Interviewer: The target is a bacterial DUF4398 domain-containing protein: MDRLVALAVVAVSLGACGGMSREAARREVQQLTVLYQENRPKFVVQKQEMIQAKSCERATALRAAADELVKEAAMSPSKDDTLTLVQMELNQAAKECRAK

The starting binder is a nanobody: EVQLAESGGGLVEPGGSLRLSCAASGRTSSIDYMGWGRQAPGKQRELVATISNDGRKIYVDSVKGRFTISRDNAKNTVYLQMNSLKPEDTAVYYCNAFSLGDDPDDPNSWGQGTQVTVSS

Predicted starting complex, target first:
């Protein structure tokens, strides 16, 4: 499956599922990290959709999952700079969503 | 609340250099990262470079090797040294401060911005 097509399908599913599981959120953060590297404009569109959503549960869940994944990566020799940038972006999206 | 004050923007020819500065004040104790984003006309703001409290530096690919972020921890000030500037670097550059914690009072602030224009 094309990563761009899979990420688009995943984004739609996440938008429909306010109470997504921790495991699904972690998987989606990894897919968003690939998107951030490979198609930044599309990542930005998805970020804006999280900020504008009526519920902030998706942004909050993805932020929490990104925090976990970054902590796990920091415990290994291979740090993930792109994942860290995505963590910062999701942190901002969750906070902007709640501030509206 | 965190206040951010940027400076150092200007007009420069391609291949030139500029150094941006950003001082943070207020509730700075919970800042985990400071950094820079930029917004070109008609485009969305994007992260450019960030530095953590312990000095880890992260850059987006388009600026690697040309931009250097640094931090004076005693002054809560970050700098962005921009070398080999290109017309596509033209943007308003915003300083930001992030907290990764869940405290609703934690900073997630952007400054007012400083204009960088690279034109031949």
């Amino acid at each position: 499956m094309d990563r761009l097509v899979a990420l688009a399908v995943v984004a739609v599913s996440l938008g429909a599922c306010g109470g997504m599981s921790r495991e699904a959120a972690r998987r989606e953060v990894q897919q968003l990290t690939v998107l951030y590297q490979e198609n930044r404009p599309k990542f930005v569109v998805q970020k804006q959709e999280m900020i504008q959503a009526k519920s902030c549960e998706r942004a909050t869940a993805l932020r929490a999952a990104a925090d976990e994944l970054v902590k796990e990566a920091a415990m290994s020799p291979s740090k993930d700079d792109t994942l860290t940038l995505v963590q910062m972006e999701l942190n901002q999206a969750a906070k902007e969503c709640r501030a509206k | 609340e965190v206040q951010l004050a940027e400076s150092g923007g200007g007009l420069v020819e391609p291949g030139g250099s500029l150094r941006l500065s950003c001082a943070a004040s207020g509730r700075t104790s919970s800042i985990d990262y400071m950094g820079w984003g930029r917004q070109a006309p008609g485009k969305q703001r994007e992260l450019v470079a960030t530095i953590s409290n312990d000095g880890r530096k992260i850059y987006v690919d388009s600026v690697k090797g040309r931009f250097t972020i640094s931090r004076d921890n005693a002054k809560n000030t970050v700098y962005l040294q921009m070398n080999s500037l290109k017309p596509e670097d033209t943007a308003v550059y915003y300083c930001n401060a992030f907290s990764l914690g869940d405290d609703p009072d934690d900073p997630n602030s952007w400054g007012q911005g400083t204009q960088v224009t690279v034109s031949s």

Where do they meet?

Designer: On a mostly helical surface. The target's Leu85 and Met88 offer a hydrophobic patch, with polar and charged residues elsewhere, including Arg63, Asp81, Gln92, Lys95 and Arg98. All three CDRs and some framework residues reach the site. Numbering is sequential along each chain, not by an antibody scheme. Every structure and binding outcome here is a computed prediction, not a measurement.

Interviewer: True or false: the binder substitutions Leu100→Asn and Asp102→Gln change binding very little.

Designer: False; predicted binding deteriorates sharply from the start. In CDR3, Leu100 lies against target Gln87 and Asn91, and Asp102 forms a salt bridge with target Arg63. Giving up both hydrophobic bulk and charge may be responsible, but the mutant cannot be placed reliably.

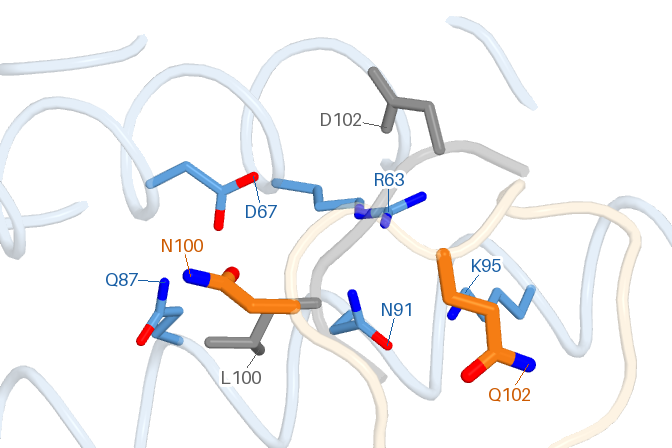
Leu100→Asn and Asp102→Gln are laid onto the earlier pose, with old side chains gray, new ones orange, and target Arg63, Asp67, Gln87, Asn91 and Lys95 blue. The close-ups each come from a single predicted structure, whose polar contacts are dashed; only those that persist from model to model count as bonds in the text.

Interviewer: Would a mutant with Leu100→Trp and Asp102→Tyr bind better or worse?

Designer: Far worse, by prediction, so the start remains the running best. No dependable pose emerges. The rings may crowd the site, and tyrosine cannot replace the salt bridge to target Arg63.

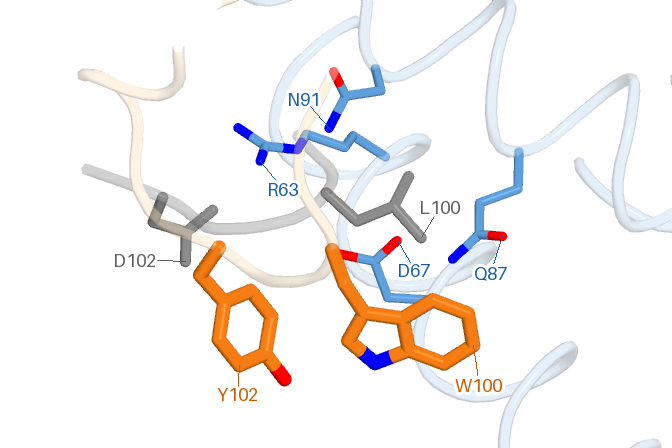
Leu100→Trp and Asp102→Tyr are overlaid on the earlier pose beside target Arg63, Asp67, Gln87 and Asn91.

Interviewer: Predict the consequence of Phe98→Val with Gly101→Glu.

Designer: Probably stronger engagement, and both carry forward. Phe98 rests on target Gln92, whereas valine grazes target Met88 and Asn91. Position 101 keeps its backbone hydrogen bond to target Arg63, and binder Leu100 loses its packing with target Asn91. These contacts don't readily explain the gain.

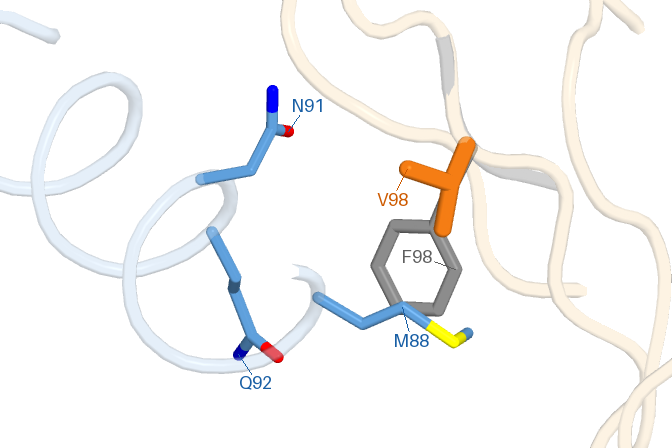
Phe98→Val is shown with target Met88, Asn91 and Gln92.

Interviewer: Would Ser99→Asn with Asn108→Arg help or hurt?

Designer: Hurt badly, in the prediction, leaving the pose uncertain. In the running best, the Ser99 backbone and Asn108 both hydrogen-bond to target Asn91 and Lys95. Arginine could disrupt that network and repel the lysine, though either substitution may be at fault.

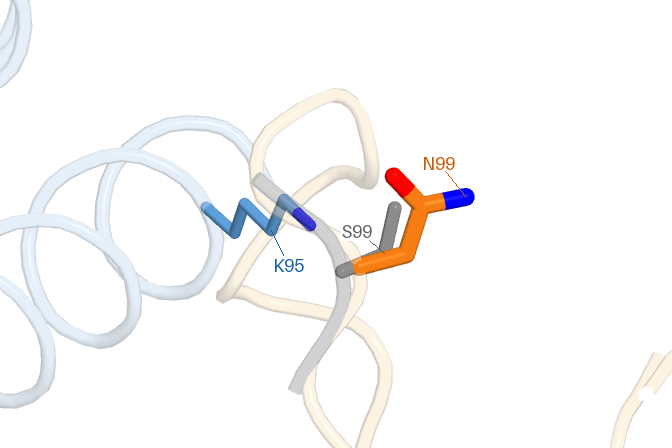
Ser99→Asn is overlaid on the earlier pose near target Lys95.

Interviewer: True or false: Asp102→Glu changes binding very little.

Designer: False; modelled binding deteriorates greatly, with no reliable pose. Asp102 forms salt bridges with target Arg63 and Arg98. Glutamate keeps the charge but adds a methylene, suggesting that the carboxylate must sit at a particular distance from the backbone.

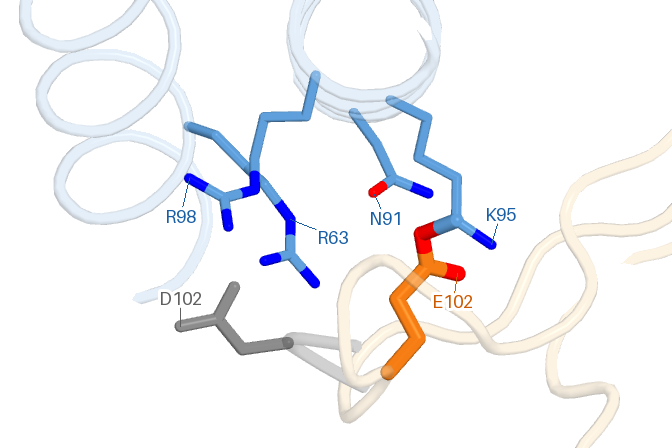
Asp102→Glu is shown with target Arg63, Asn91, Lys95 and Arg98.

Interviewer: Would the Ser99→Trp, Asp103→Ser mutant bind better or worse than the running best?

Designer: Better, as computed, and both are kept. Trp99 gives up serine's backbone hydrogen bonds and only brushes target Arg63 and Asn91, while position 103 stays marginal. Binder Asp102 trades target Arg98 for Lys95 and adds a backbone hydrogen bond to target Arg63, and binder Asp105 takes over the salt bridge to Arg98. The benefit may come from this rearrangement of the loop.

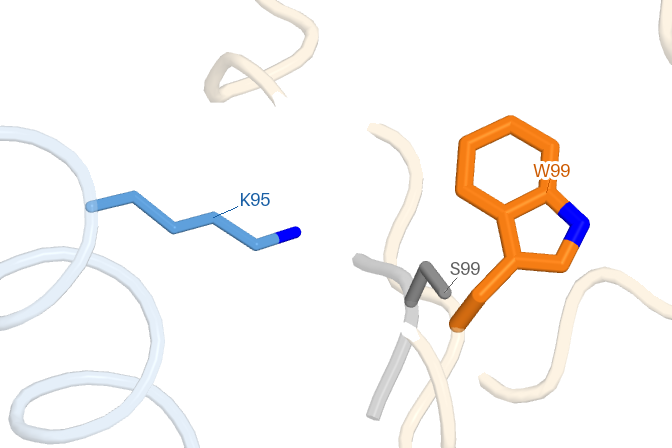
Ser99→Trp is shown near target Lys95.

Interviewer: What do you predict for Arg56→Ser with Leu100→Phe?

Designer: Probably much weaker engagement. In CDR2, a salt bridge to target Asp81 gives way to a hydrogen bond with target Lys79. Phenylalanine keeps leucine's contact with target Gln87 and adds Val70 and Arg63, but binder Asp102 loses its salt bridge to that arginine. The lost charge pairs plausibly outweigh the additions.

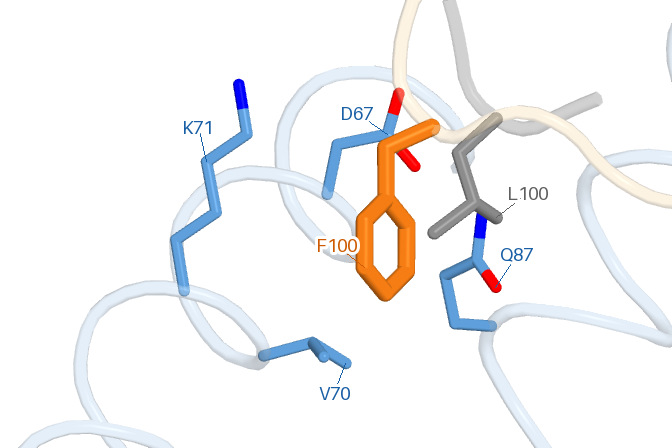
Leu100→Phe is shown with target Asp67, Val70, Lys71 and Gln87.

Interviewer: Would Leu100→Tyr with Pro107→Glu help or hurt?

Designer: They are expected to hurt severely. Beforehand, Leu100 meets target Gln87 and Pro107 skims target Lys95; afterward, the placement is too uncertain to read. Tyrosine may be too bulky, or losing proline may loosen CDR3.

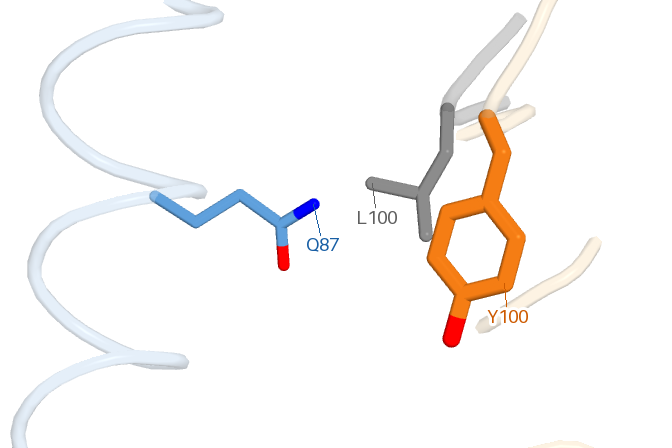
Leu100→Tyr is overlaid on the earlier pose beside target Gln87.

Interviewer: True or false: Lys57→Pro changes binding very little.

Designer: False; predicted binding improves, and proline stays. Neither residue makes steady contact with the target from this CDR2 position, though binder Asn96 gains a hydrogen bond to target Gln92. Proline restricts the backbone, so it might help by holding its neighbors in place.

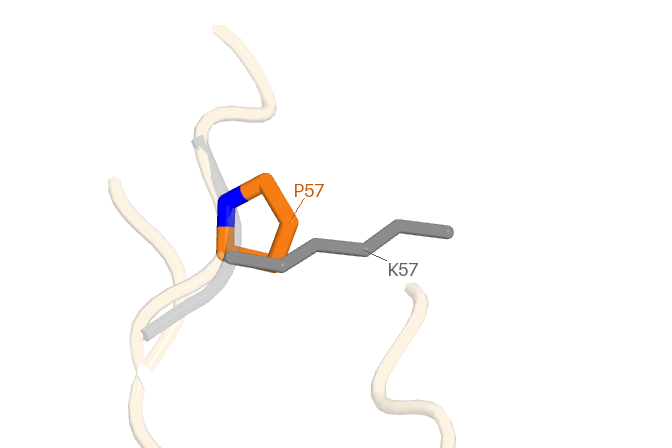
Lys57→Pro is shown with no target residue close enough to draw.

Interviewer: Would the Thr50→Ile mutant bind better or worse?

Designer: Better, by prediction, making it the running best. In CDR2, threonine hardly reaches target Leu85 and Met88, while isoleucine nestles against both. It keeps threonine's branching but replaces the hydroxyl with an ethyl group, which likely suits this hydrophobic patch.

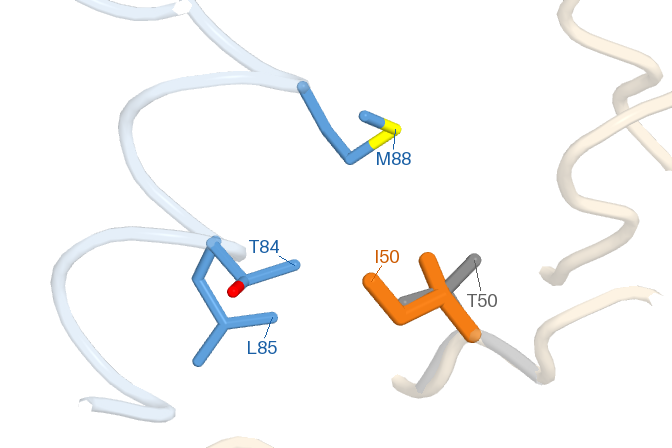
Thr50→Ile is shown with target Thr84, Leu85 and Met88.

Interviewer: Predict the consequence of Ile58→Leu with Val98→Leu.

Designer: Probably weaker engagement. Position 58 still lies against target Asp81, Thr84 and Leu85, and position 98 adds target Asn91 to its contact with Met88. However, binder Asp102 loses its salt bridge to target Arg63, perhaps because the extra bulk shifts CDR3.

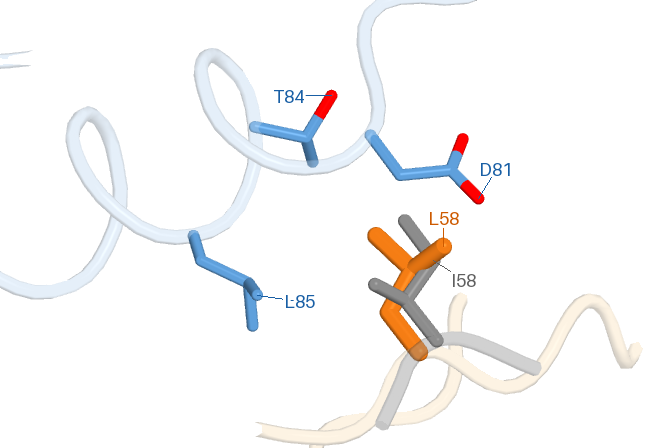
Ile58→Leu is shown with target Asp81, Thr84 and Leu85.

Interviewer: Would Ile50→Ala with Asp105→Gln help or hurt?

Designer: Hurt a great deal, as modelled. Alanine keeps target Met88 but falls short of Leu85, and neutral glutamine forfeits the salt bridge to target Arg98. Binder Asp102 also loses its pairing with target Lys95. Both packing and charge suffer, so neither substitution can be singled out.

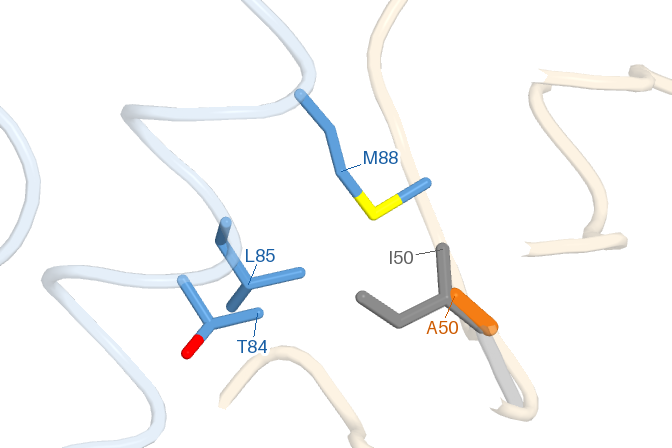
Ile50→Ala is shown with target Thr84, Leu85 and Met88.

Interviewer: True or false: Ile50→Leu changes binding very little.

Designer: False; computed binding deteriorates. Leucine still meets target Leu85 and Met88. Elsewhere, binder Val60 gains target Leu85 and binder Pro104 loses target Arg63. The contacts give no clear cause, but the result suggests that shape matters here as well as hydrophobicity.

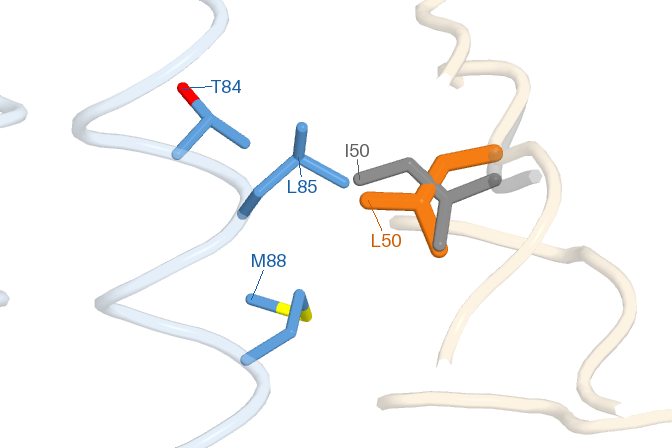
Ile50→Leu is shown with target Thr84, Leu85 and Met88.

Interviewer: Would the Tyr33→Asp, Ser103→Asp mutant bind better or worse?

Designer: Far worse, the prediction says. In CDR1, Tyr33 covers target Thr84 and Met88, while aspartate only grazes the methionine, a poor partner for a charge. Position 103 remains peripheral, but neighboring Asp102 loses its backbone hydrogen bond to target Arg63. Either substitution could contribute.

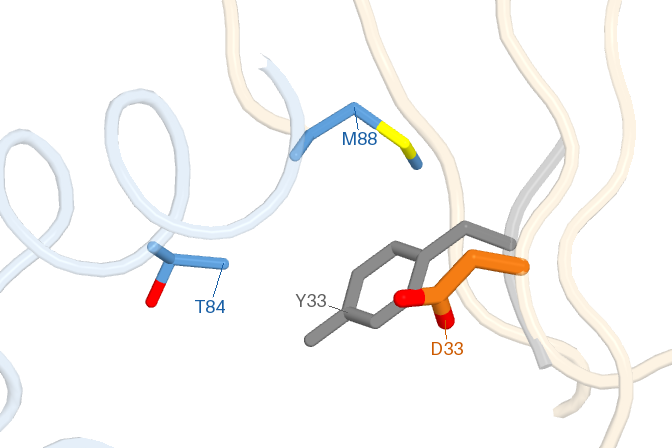
Tyr33→Asp is shown with target Thr84 and Met88.

Interviewer: What do you predict for Leu100→Asn alone?

Designer: Probably weaker engagement. By now leucine only brushes target Arg63, Asp67, Gln87 and Met88, and asparagine holds no steady contact. Binder Asp102 loses its salt bridge to target Arg63, and binder Pro104 slips off target Arg63 and Arg98. I infer that leucine helps position the loop.

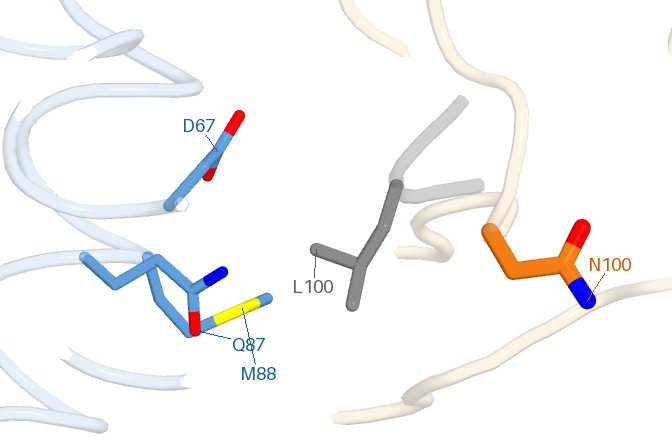
Leu100→Asn is shown with target Asp67, Gln87 and Met88.

Interviewer: Would Leu100→Phe with Asn108→Asp help or hurt?

Designer: They are predicted to hurt greatly. Phenylalanine sits more firmly on target Gln87 and Met88, yet binder Asp102 again loses its salt bridge to target Arg63, as in the earlier phenylalanine mutant. Position 108 keeps target Lys95 but loses its packing and hydrogen bond with target Gln92. The ring's contacts apparently cannot compensate.

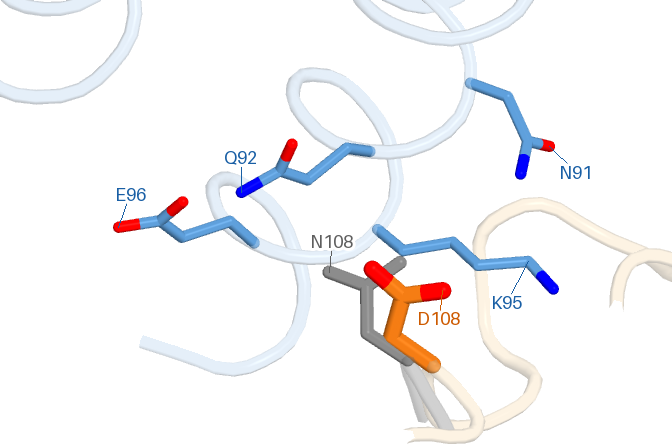
Asn108→Asp is shown with target Asn91, Gln92, Lys95 and Glu96.

Interviewer: True or false: Tyr33→His with Val98→Ala changes binding very little.

Designer: False; predicted binding deteriorates. Histidine retains target Met88 but loses Thr84, and alanine gives up valine's contact with that methionine. The smaller side chains probably leave the target helix less well covered.

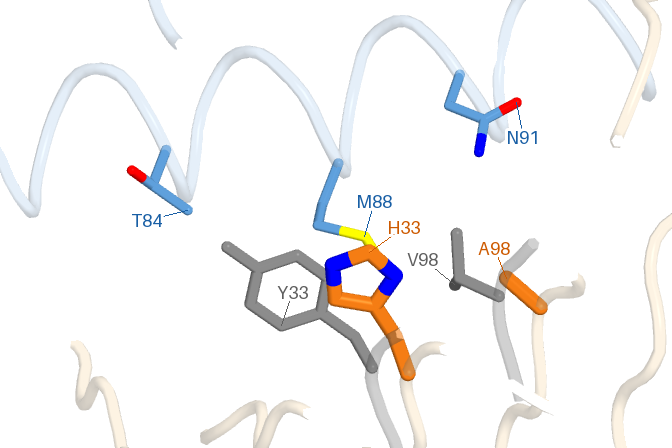
Tyr33→His and Val98→Ala are shown with target Thr84, Met88 and Asn91.

Interviewer: Would the Tyr59→Thr mutant bind better or worse?

Designer: Neither; it is modelled as about the same, so tyrosine stays. Both residues only skim target Leu85, which may explain the tolerance at this CDR2 position. Binder Val60 gains contact with that leucine, without evident benefit.

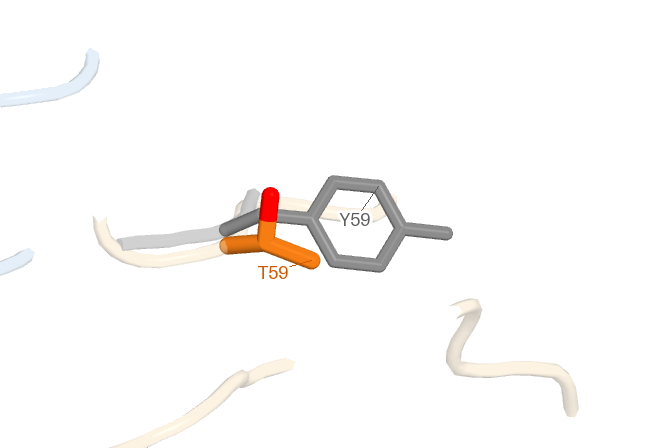
Tyr59→Thr is shown with no target residue close enough to draw.

Interviewer: Predict the consequence of Arg56→Lys.

Designer: Probably no change in engagement, and arginine stays. Lysine preserves the salt bridge to target Asp81, so either positive side chain seems to serve, even though binder Pro104 loses its packing with target Arg98.

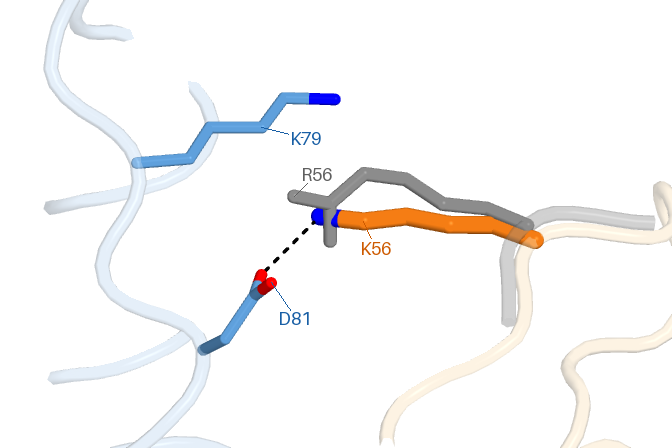
Arg56→Lys is shown with target Lys79 and Asp81.

Interviewer: Which design comes out best overall?

Designer: The one carrying Thr50→Ile, Lys57→Pro, Phe98→Val, Ser99→Trp, Gly101→Glu and Asp103→Ser. It is predicted to bind far better than the start, with a confidently modelled interface. Its sequence is: EVQLAESGGGLVEPGGSLRLSCAASGRTSSIDYMGWGRQAPGKQRELVAIISNDGRPIYVDSVKGRFTISRDNAKNTVYLQMNSLKPEDTAVYYCNAVWLEDSPDDPNSWGQGTQVTVSS

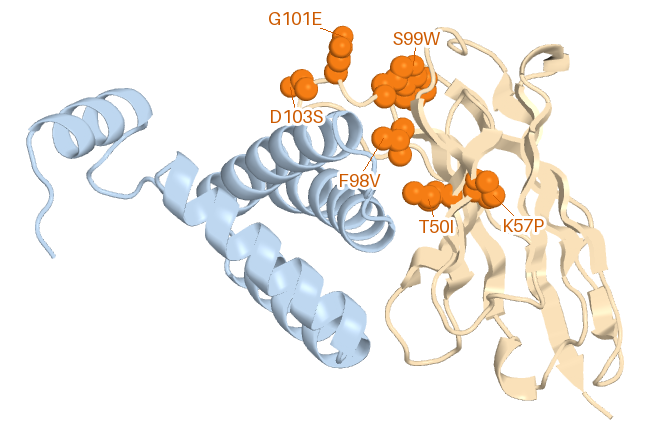
The whole final complex shows the target in pale blue and the binder in pale orange, with side chains that differ from the start as orange spheres.

Interviewer: What does this target want from a binder?

Designer: The predictions favor well-fitted packing over target Thr84, Leu85 and Met88, supplied by binder Tyr33, Ile50, Ile58 and Val98. The evidence is cleanest at position 50, where isoleucine beats both threonine and leucine. Nearby, they favor proline at binder position 57 and a positive side chain at 56, facing target Asp81.

In CDR3, they favor acids facing the target's basic residues: Asp102 for target Arg63 and Lys95, and Asp105 for target Arg98. Binder Leu100 appears to support that arrangement, while binder Asn96, Asn108 and Trp110 hold target Gln92.

They argue against lengthening binder Asp102 or making Leu100 polar. Less certainly, because those substitutions come in pairs, they also discourage aromatic rings at 100, smaller residues at 33, charges at 108 and neutralizing either acid. Added packing seems a poor trade when it costs the salt bridge to target Arg63.